Mutating a minibinder against an RNA pyrophosphohydrolase

The target was an RNA pyrophosphohydrolase from Planctomycetaceae, with this sequence: MQIRTKVIISLIHGGQVLLSEGFDPIRKFQFYIPVGGGVEFRERLQNAAARELFEELGLKDQTLEFLNFHESIFEFNGVPEHEIMYHYQCRISDSVKAALPAEGIESDGATFKITWFAGEELSSIRKGLVPPTIYDDLCQILLQDD

The starting design was this minibinder: GLSDEEQARRVAADPRLRDLRARFRQATTEDEIRRLRQELFQAVRDMGLSPEVRAKEERALDKIIRRVGAGAAALAQ

Every structure and binding effect here was predicted by computation, and none is an experimental finding.

We began with lysine 63 to leucine and alanine 70 to leucine, both in the binder's fourth helix. Lys63 formed salt bridges with the target's Glu52 and Glu56, and Ala70 rested on the target's Phe31. Introduced into the starting design, the pair produced a predicted loss in binding. No reliable pose emerged. Leucine cannot pair with an acid, so the missing charge was a plausible cause, though either mutation could have contributed.

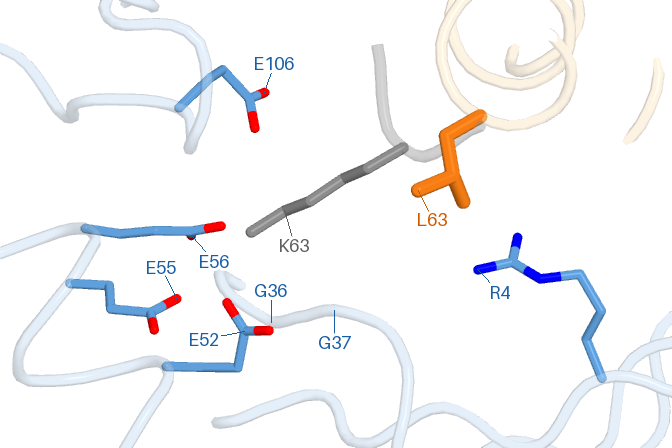
Lysine 63 to leucine near the target's Glu52, Glu55 and Glu56, with the old side chain gray, the new one orange and target residues blue. Throughout, dashed lines are the polar contacts of just the one model drawn; the description keeps to bonds found in a majority of the models.

The starting design remained the current lead, and next came aspartate 62 to proline and isoleucine 64 to phenylalanine. Asp62 paired with the target's Arg4, while Ile64 lay against its Asp108. This mutant was predicted to bind less avidly than the current lead. Its placement was uncertain. Proline removes the charge and tends to break a helix, which may have been enough whatever the phenylalanine did.

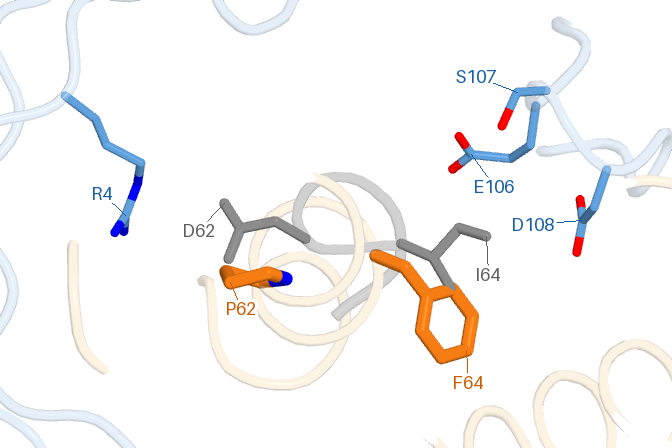
Aspartate 62 to proline and isoleucine 64 to phenylalanine, with the target's Arg4 and Asp108.

Then came alanine 70 to tryptophan and leucine 75 to methionine. Ala70 touched the target's Phe31, and Leu75, in the binder's tail, touched the target's Arg27 and Phe29. There was reason to expect binding to be neither stronger nor weaker. The tryptophan reached beyond Phe31 to the target's Ile33 and Val130, and the methionine kept the leucine's partners. Position 70 apparently had room for bulk, casting more suspicion on the earlier loss of Lys63.

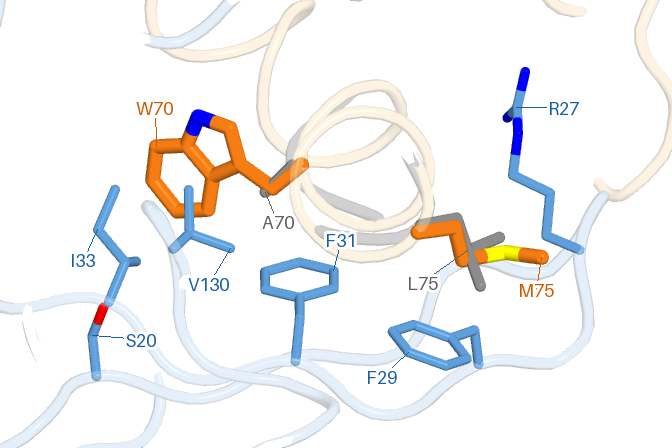
Alanine 70 to tryptophan and leucine 75 to methionine, with the target's Arg27, Phe29, Phe31, Ile33 and Val130.

Arginine 59 to asparagine altered a fourth-helix residue that made a salt bridge with the target's Glu40. With it, computed binding came out about equal to the current lead. The asparagine only grazed the target, while the binder's Arg37 and Asp62 found new partners in the target's Glu81 and Lys6. The bridge to Glu40 seemed dispensable, or at least replaceable.

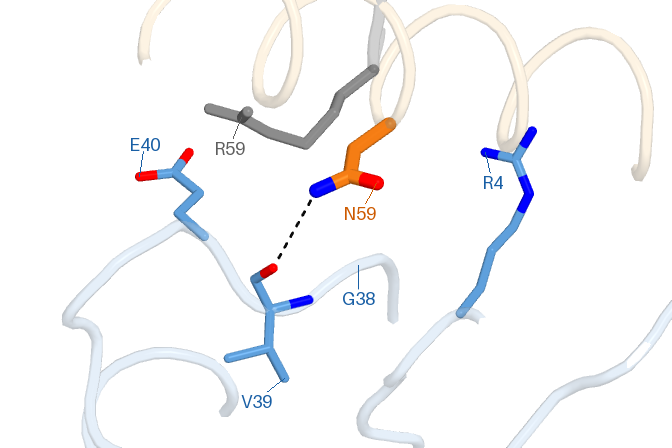
Arginine 59 to asparagine, with the target's Arg4, Val39 and Glu40.

Arginine 21 to valine, in the second helix, came with isoleucine 33 to valine, in the third. Arg21 paired with the target's Asp108, and Ile33 leaned on its Ile26. The predicted effect on binding was neutral. Val21 all but lost Asp108, while Val33 kept Ile26 and added the target's Phe76 and Asn77. Either that salt bridge mattered little or the new packing made up for it.

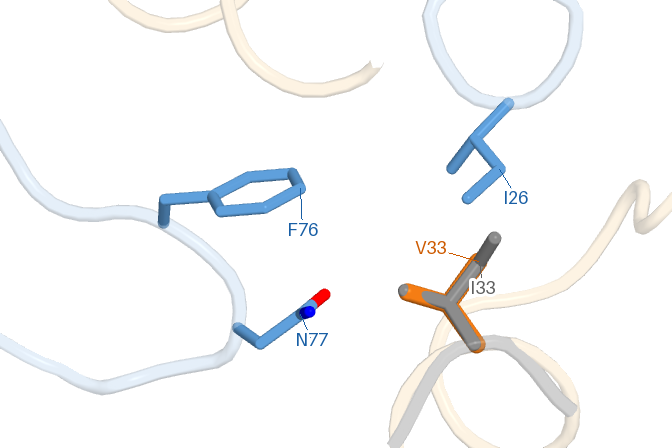
Isoleucine 33 to valine, with the target's Ile26, Phe76 and Asn77.

Another mutant combined arginine 34 to glutamate, arginine 67 to histidine, alanine 74 to glutamate and alanine 76 to threonine. On the target, Arg34 brushed Asn77, while Arg67 hydrogen-bonded to Ser20, paired with Glu106 and lay on Phe112. The tail's Ala74 and Ala76 touched the target's Phe29 and Phe74, respectively. In the model, this set seemed to hurt binding. It gave no dependable pose. Histidine lacks arginine's reach and steady charge, and new acids might be unwelcome on this acidic surface, but the causes could not be separated.

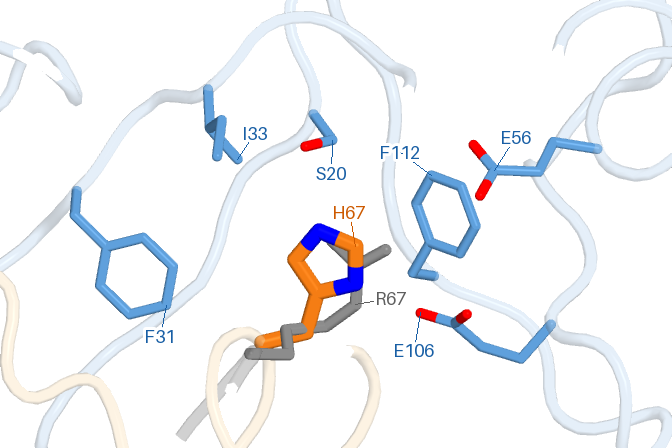
Arginine 67 to histidine, with the target's Ser20, Glu106 and Phe112.

We moved to glutamate 30 to glutamine and isoleucine 65 to arginine. Glu30, in the third helix, touched the target's Ile26 and paired with its Arg27, and Ile65 sat against the target's Phe76. Introduced into the current lead, they produced a predicted loss in binding. The complex could not be modelled with confidence. Neutralizing a salt bridge and putting charge into a hydrophobic contact were both possible causes.

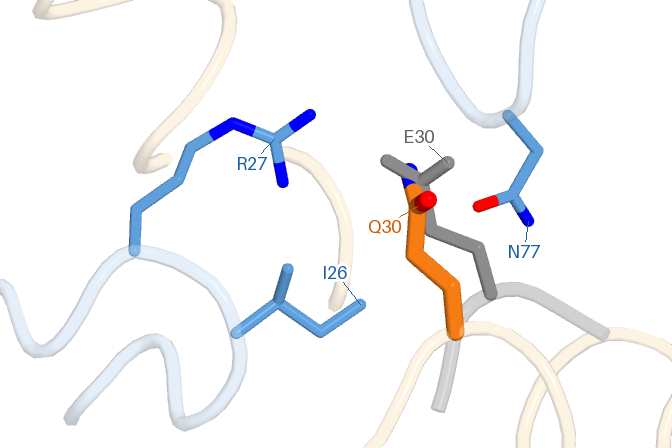
Glutamate 30 to glutamine, with the target's Ile26, Arg27 and Asn77.

Next were threonine 28 to tyrosine, alanine 60 to leucine, isoleucine 64 to tyrosine and alanine 74 to leucine. Thr28, in a binder loop, skimmed the target's Pro25 and Ile26, and Ala60 skimmed its Ser107. Ile64 and Ala74 met the target's Asp108 and Phe29, respectively. The mutant was expected to bind less avidly than the current lead. No convincing pose was found. Every side chain had grown, so crowding was a reasonable guess.

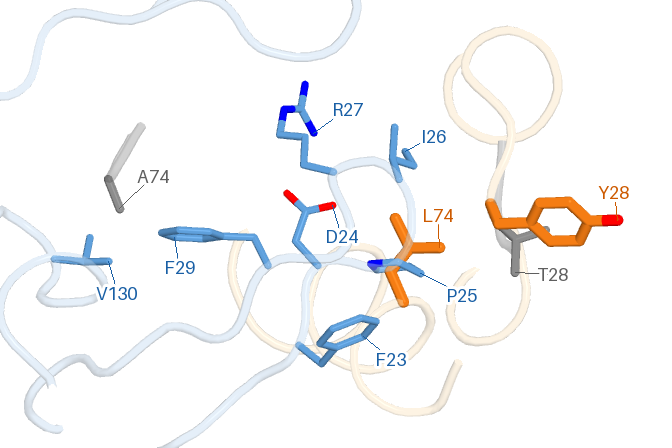
Alanine 74 to leucine and threonine 28 to tyrosine, laid onto the earlier design's pose near the target's Pro25, Ile26 and Phe29.

Arginine 25 to glycine changed a second-helix residue that paired with the target's Asp108 and touched its Ala110. There was reason to expect weaker binding. The binder had no well-defined placement. This mutation stood alone, so the position itself mattered, perhaps through the salt bridge, perhaps because glycine also loosens a helix.

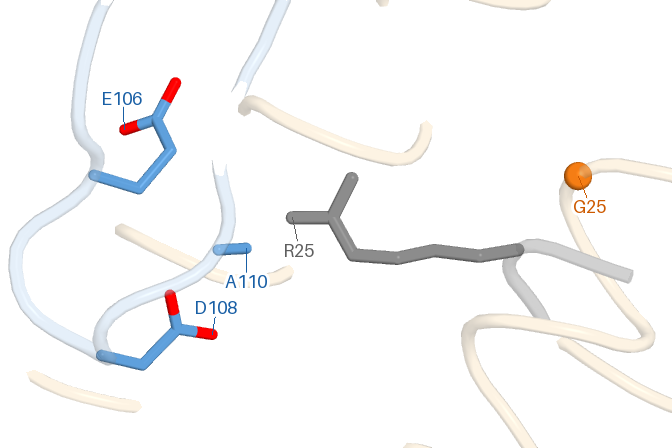
Arginine 25 to glycine, with the target's Glu106, Asp108 and Ala110.

Glycine 69 to isoleucine fell in the fourth helix, where the glycine made only glancing contact with the target's Phe74 and Phe76. With it, predicted binding came out stronger than for the current lead. The isoleucine settled against both rings, and the binder's Ile33 also reached Phe76. A hydrophobic side chain had probably filled a gap over this aromatic patch, and may have steadied the helix too. This mutant became the current lead.

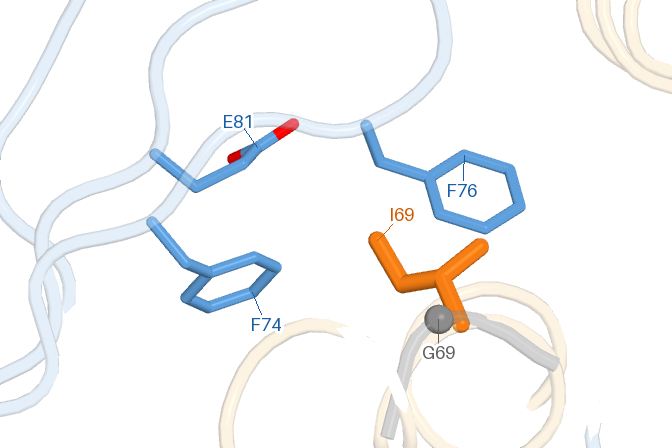
Glycine 69 to isoleucine, with the target's Phe74, Phe76 and Glu81.

Onto that went arginine 59 to proline, glycine 71 to serine, alanine 74 to asparagine and alanine 76 to leucine. Arg59 paired with the target's Glu40, and Gly71 lay lightly by its Asp24, Phe29 and Phe31. Ala74 touched the target's Phe29 and Gly128, and Ala76 its Phe74. The predicted effect on binding was strongly unfavorable. No trustworthy pose remained. A proline within the helix and larger residues near the tail were both suspects.

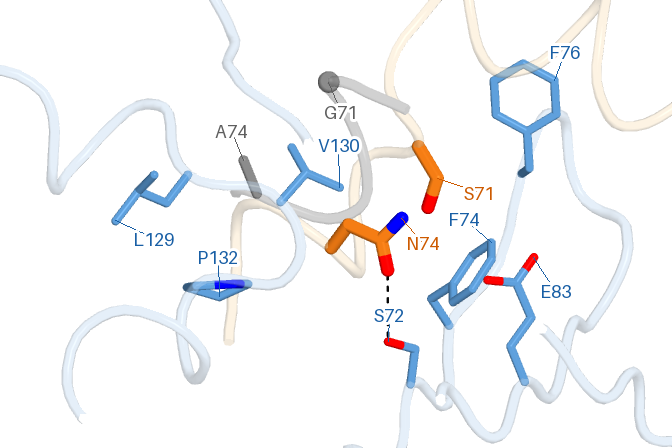
Alanine 74 to asparagine and glycine 71 to serine, with the target's Phe74, Leu129, Val130 and Pro132.

Arginine 59 to tyrosine, on its own, again replaced the partner of the target's Glu40. In the model, it seemed to hurt binding. The tyrosine found no lasting contact with the target. Since asparagine had given up the same bridge without penalty, the better inference was that a bulky ring suited this site less than a flexible or small polar side chain.

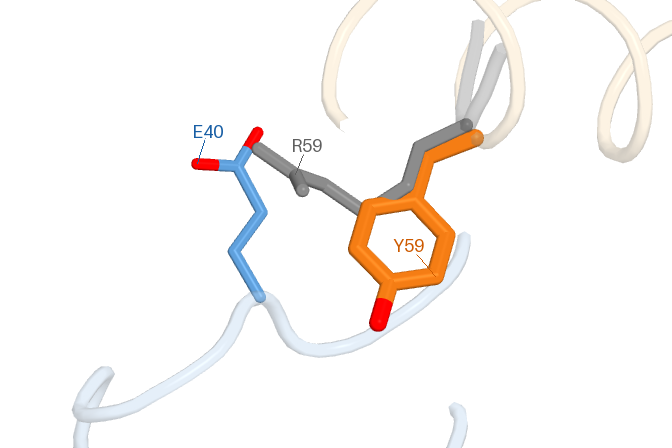
Arginine 59 to tyrosine, with the target's Glu40.

Arginine 59 to leucine followed, together with alanine 60 to glycine. Arg59 had its bridge to the target's Glu40, and Ala60 just reached the target's Ser107. Introduced into the current lead, the pair produced a predicted loss in binding. Leu59 still touched Glu40, Gly60 had no steady contact, and the binder's Arg66 lost its bridge to the target's Glu81. A greasy residue beside an acid, or a more flexible helix, could have been responsible.

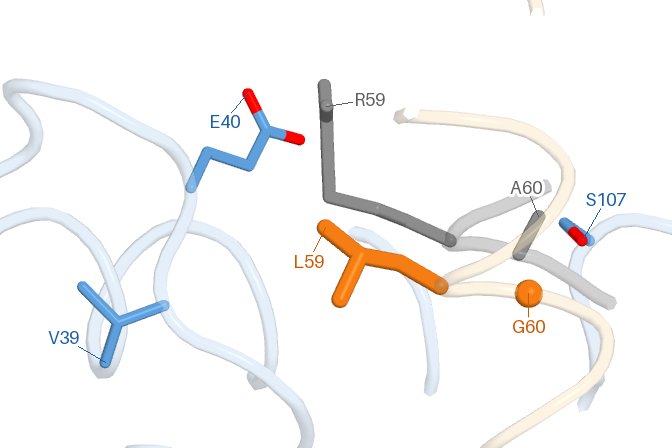
Arginine 59 to leucine and alanine 60 to glycine, with the target's Val39, Glu40 and Ser107.

Then came arginine 21 to isoleucine, phenylalanine 24 to valine, glutamate 52 to alanine and alanine 76 to serine. Arg21 paired with the target's Asp108, and Ala76 touched its Phe74. The binder's Phe24 and Glu52, in the second and fourth helices, had no regular target contact. This mutant was predicted to bind far more avidly than the current lead. Yet Ile21 and Ser76 hardly met the target, and Val24 and Ala52 made no steady contact. Elsewhere, the binder's Glu30 gained the target's Phe76 and a hydrogen bond to the backbone of its Asn77, which the binder's Arg34 now leaned on. The third helix may have seated better, but the mutated residues' own contacts did not explain the gain. All four were carried forward.

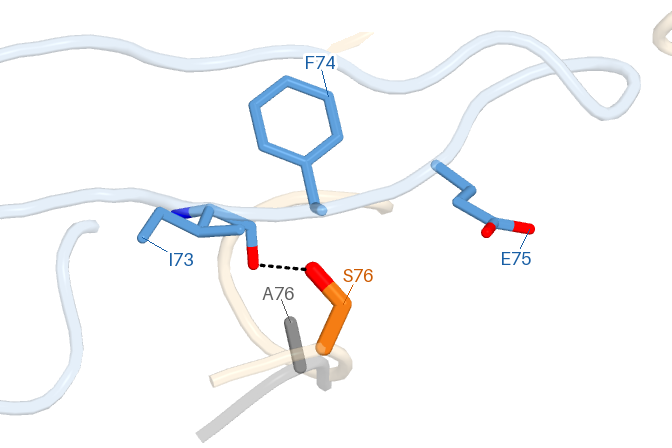
Alanine 76 to serine, with the target's Ile73, Phe74 and Glu75.

The new lead received glutamate 30 to glutamine, alanine 60 to glycine, arginine 67 to glutamine and alanine 74 to methionine. On the target, Glu30 engaged Ile26, Arg27, Phe76 and Asn77, and Ala60's backbone hydrogen-bonded to Ser107. Arg67 held the target's Ser20, Glu56, Glu106 and Phe112, and Ala74 touched its Phe29 and Gly128. There was reason to expect much weaker binding. The pose was unresolved. Removing charges from separate anchoring points was a plausible cause, though no single mutation could be blamed.

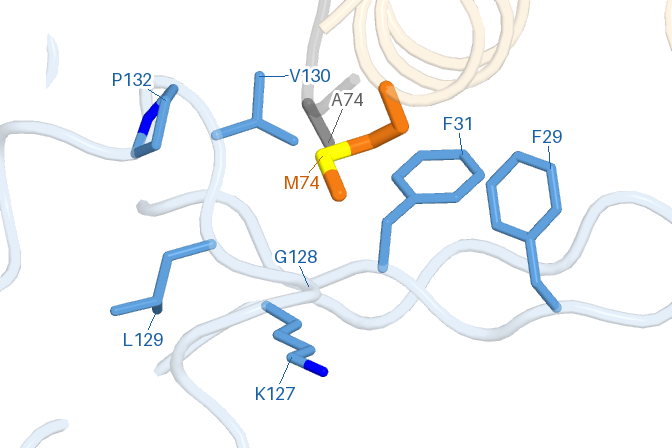
Alanine 74 to methionine, with the target's Phe29, Gly128 and Val130.

Arginine 59 to lysine was combined with arginine 66 to tryptophan. Arg59 paired with the target's Glu40, while Arg66 bridged to its Glu81 and Glu83 but sat near the like-charged target Arg4. With these, computed binding came out about equal to the current lead. Lys59 hydrogen-bonded to the backbone of the target's Val39. Trp66 lay against the target's Lys6, Ile8, Ile33, Gly36 and Met85 and hydrogen-bonded to Glu83. Packing and relief from repulsion may have balanced the lost salt bridges.

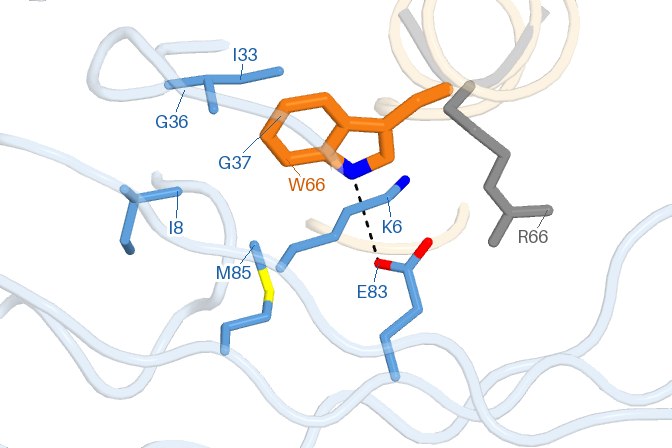
Arginine 66 to tryptophan, with the target's Lys6, Ile8, Ile33, Glu83 and Met85.

Threonine 29 to serine changed a binder loop residue that only brushed the target's Ile26. The predicted effect on binding was neutral. Serine made the same faint contact, suggesting that the threonine's methyl group contributed little.

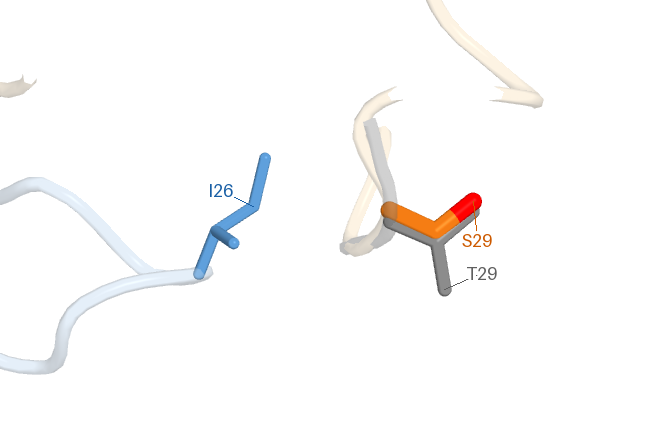
Threonine 29 to serine, with the target's Ile26.

Isoleucine 33 to valine returned, now with glutamine 77 to serine. Ile33 rested on the target's Phe76, and Gln77, the binder's terminal residue, scarcely reached the target's Ile73. In the model, the pair seemed to help binding. Val33 kept Phe76, Ser77 lay on the target's Phe29, and the binder's Leu75 made a backbone-to-backbone hydrogen bond with the target's Lys127. The binder's Arg67 traded its salt bridges for a hydrogen bond to the backbone of the target's Glu21. A better-seated tail was a likely reason, although neither mutation was tested alone. This mutant became the current lead.

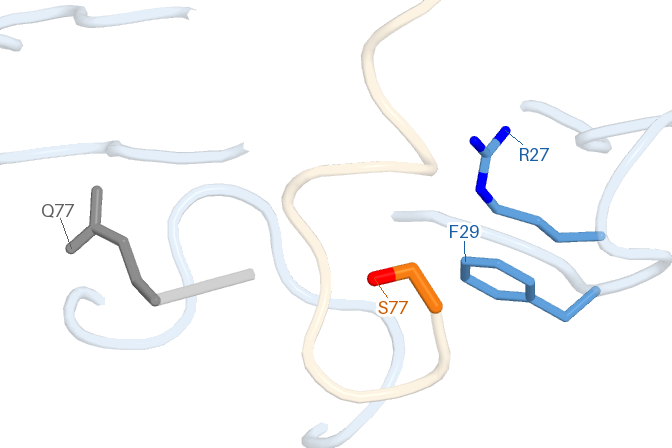
Glutamine 77 to serine, with the old binder laid onto the new pose beside the target's Arg27 and Phe29.

We then saw arginine 25 to lysine, alanine 27 to proline, arginine 67 to isoleucine and leucine 75 to phenylalanine. Arg25 paired with the target's Asp108, and Ala27, in a loop, grazed its Pro25 and Ile26. Arg67 held the target's Ser20, Glu21 and Phe112, and Leu75 its Lys127 and Pro132. Introduced into the current lead, these produced a large predicted loss in binding. Lys25 kept Asp108 and added the target's Glu106, and Pro27 pressed closer to its target neighbours. Ile67, however, only skimmed the target's Phe31, and Phe75 shifted to the target's Arg27 and Phe29. The lost hydrogen bonds at 67 and 75 were the likeliest explanation.

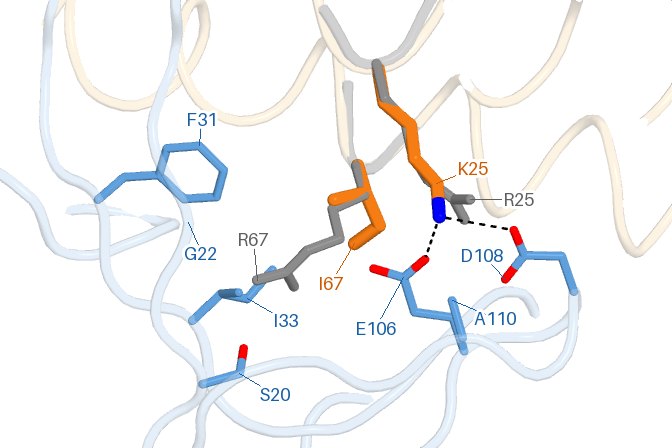
Arginine 67 to isoleucine and arginine 25 to lysine, with the target's Ser20, Phe31, Glu106 and Asp108.

The best design overall therefore carried arginine 21 to isoleucine, phenylalanine 24 to valine, isoleucine 33 to valine, glutamate 52 to alanine, glycine 69 to isoleucine, alanine 76 to serine and glutamine 77 to serine. It had a confidently modelled interface and was predicted to bind far better than the start.

Its sequence was: GLSDEEQARRVAADPRLRDLIARVRQATTEDEVRRLRQELFQAVRDMGLSPAVRAKEERALDKIIRRVIAGAAALSS

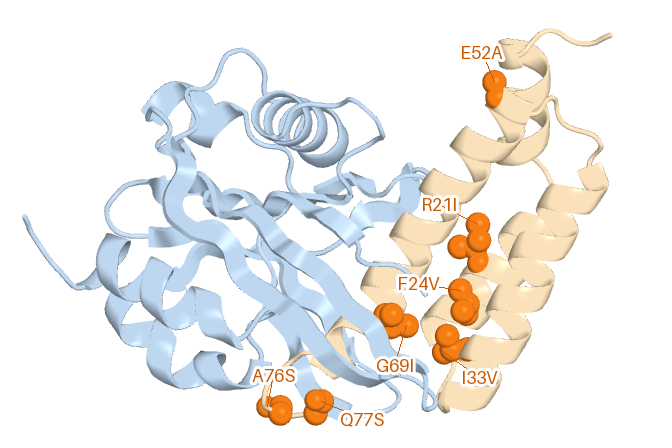
The whole final complex, with the target pale blue, the binder pale orange and the side chains that differ from the start as orange spheres.

So what did this target want? The predictions favored hydrophobic cover for its Phe74 and Phe76, most clearly from the binder's Ile69, with Val33 alongside. They favored a tail with Ala74, Leu75 and serines at 76 and 77, lying against the target's Phe29 and hydrogen-bonding to the backbone of its Lys127.

They also favored keeping long, basic side chains on the binder: Arg25 for the target's Asp108, Lys63 for its Glu52 and Glu56, and Arg67 for its Ser20, Glu21 and Phe112. The binder's acidic Glu30 and Asp62 answered the target's Arg27 and Arg4. Of these positions, only 25 was tested alone, so the others remained inferences. Binder position 59 tolerated asparagine or lysine, and 66 and 70 accepted tryptophan without a net gain.

What the predictions disfavored was glycine at binder position 25 and tyrosine at 59. With less certainty, because the mutations came in groups, they also argued against proline in the fourth helix, aromatic rings at 64, anything larger than alanine at 74, and shorter, uncharged replacements for Arg67.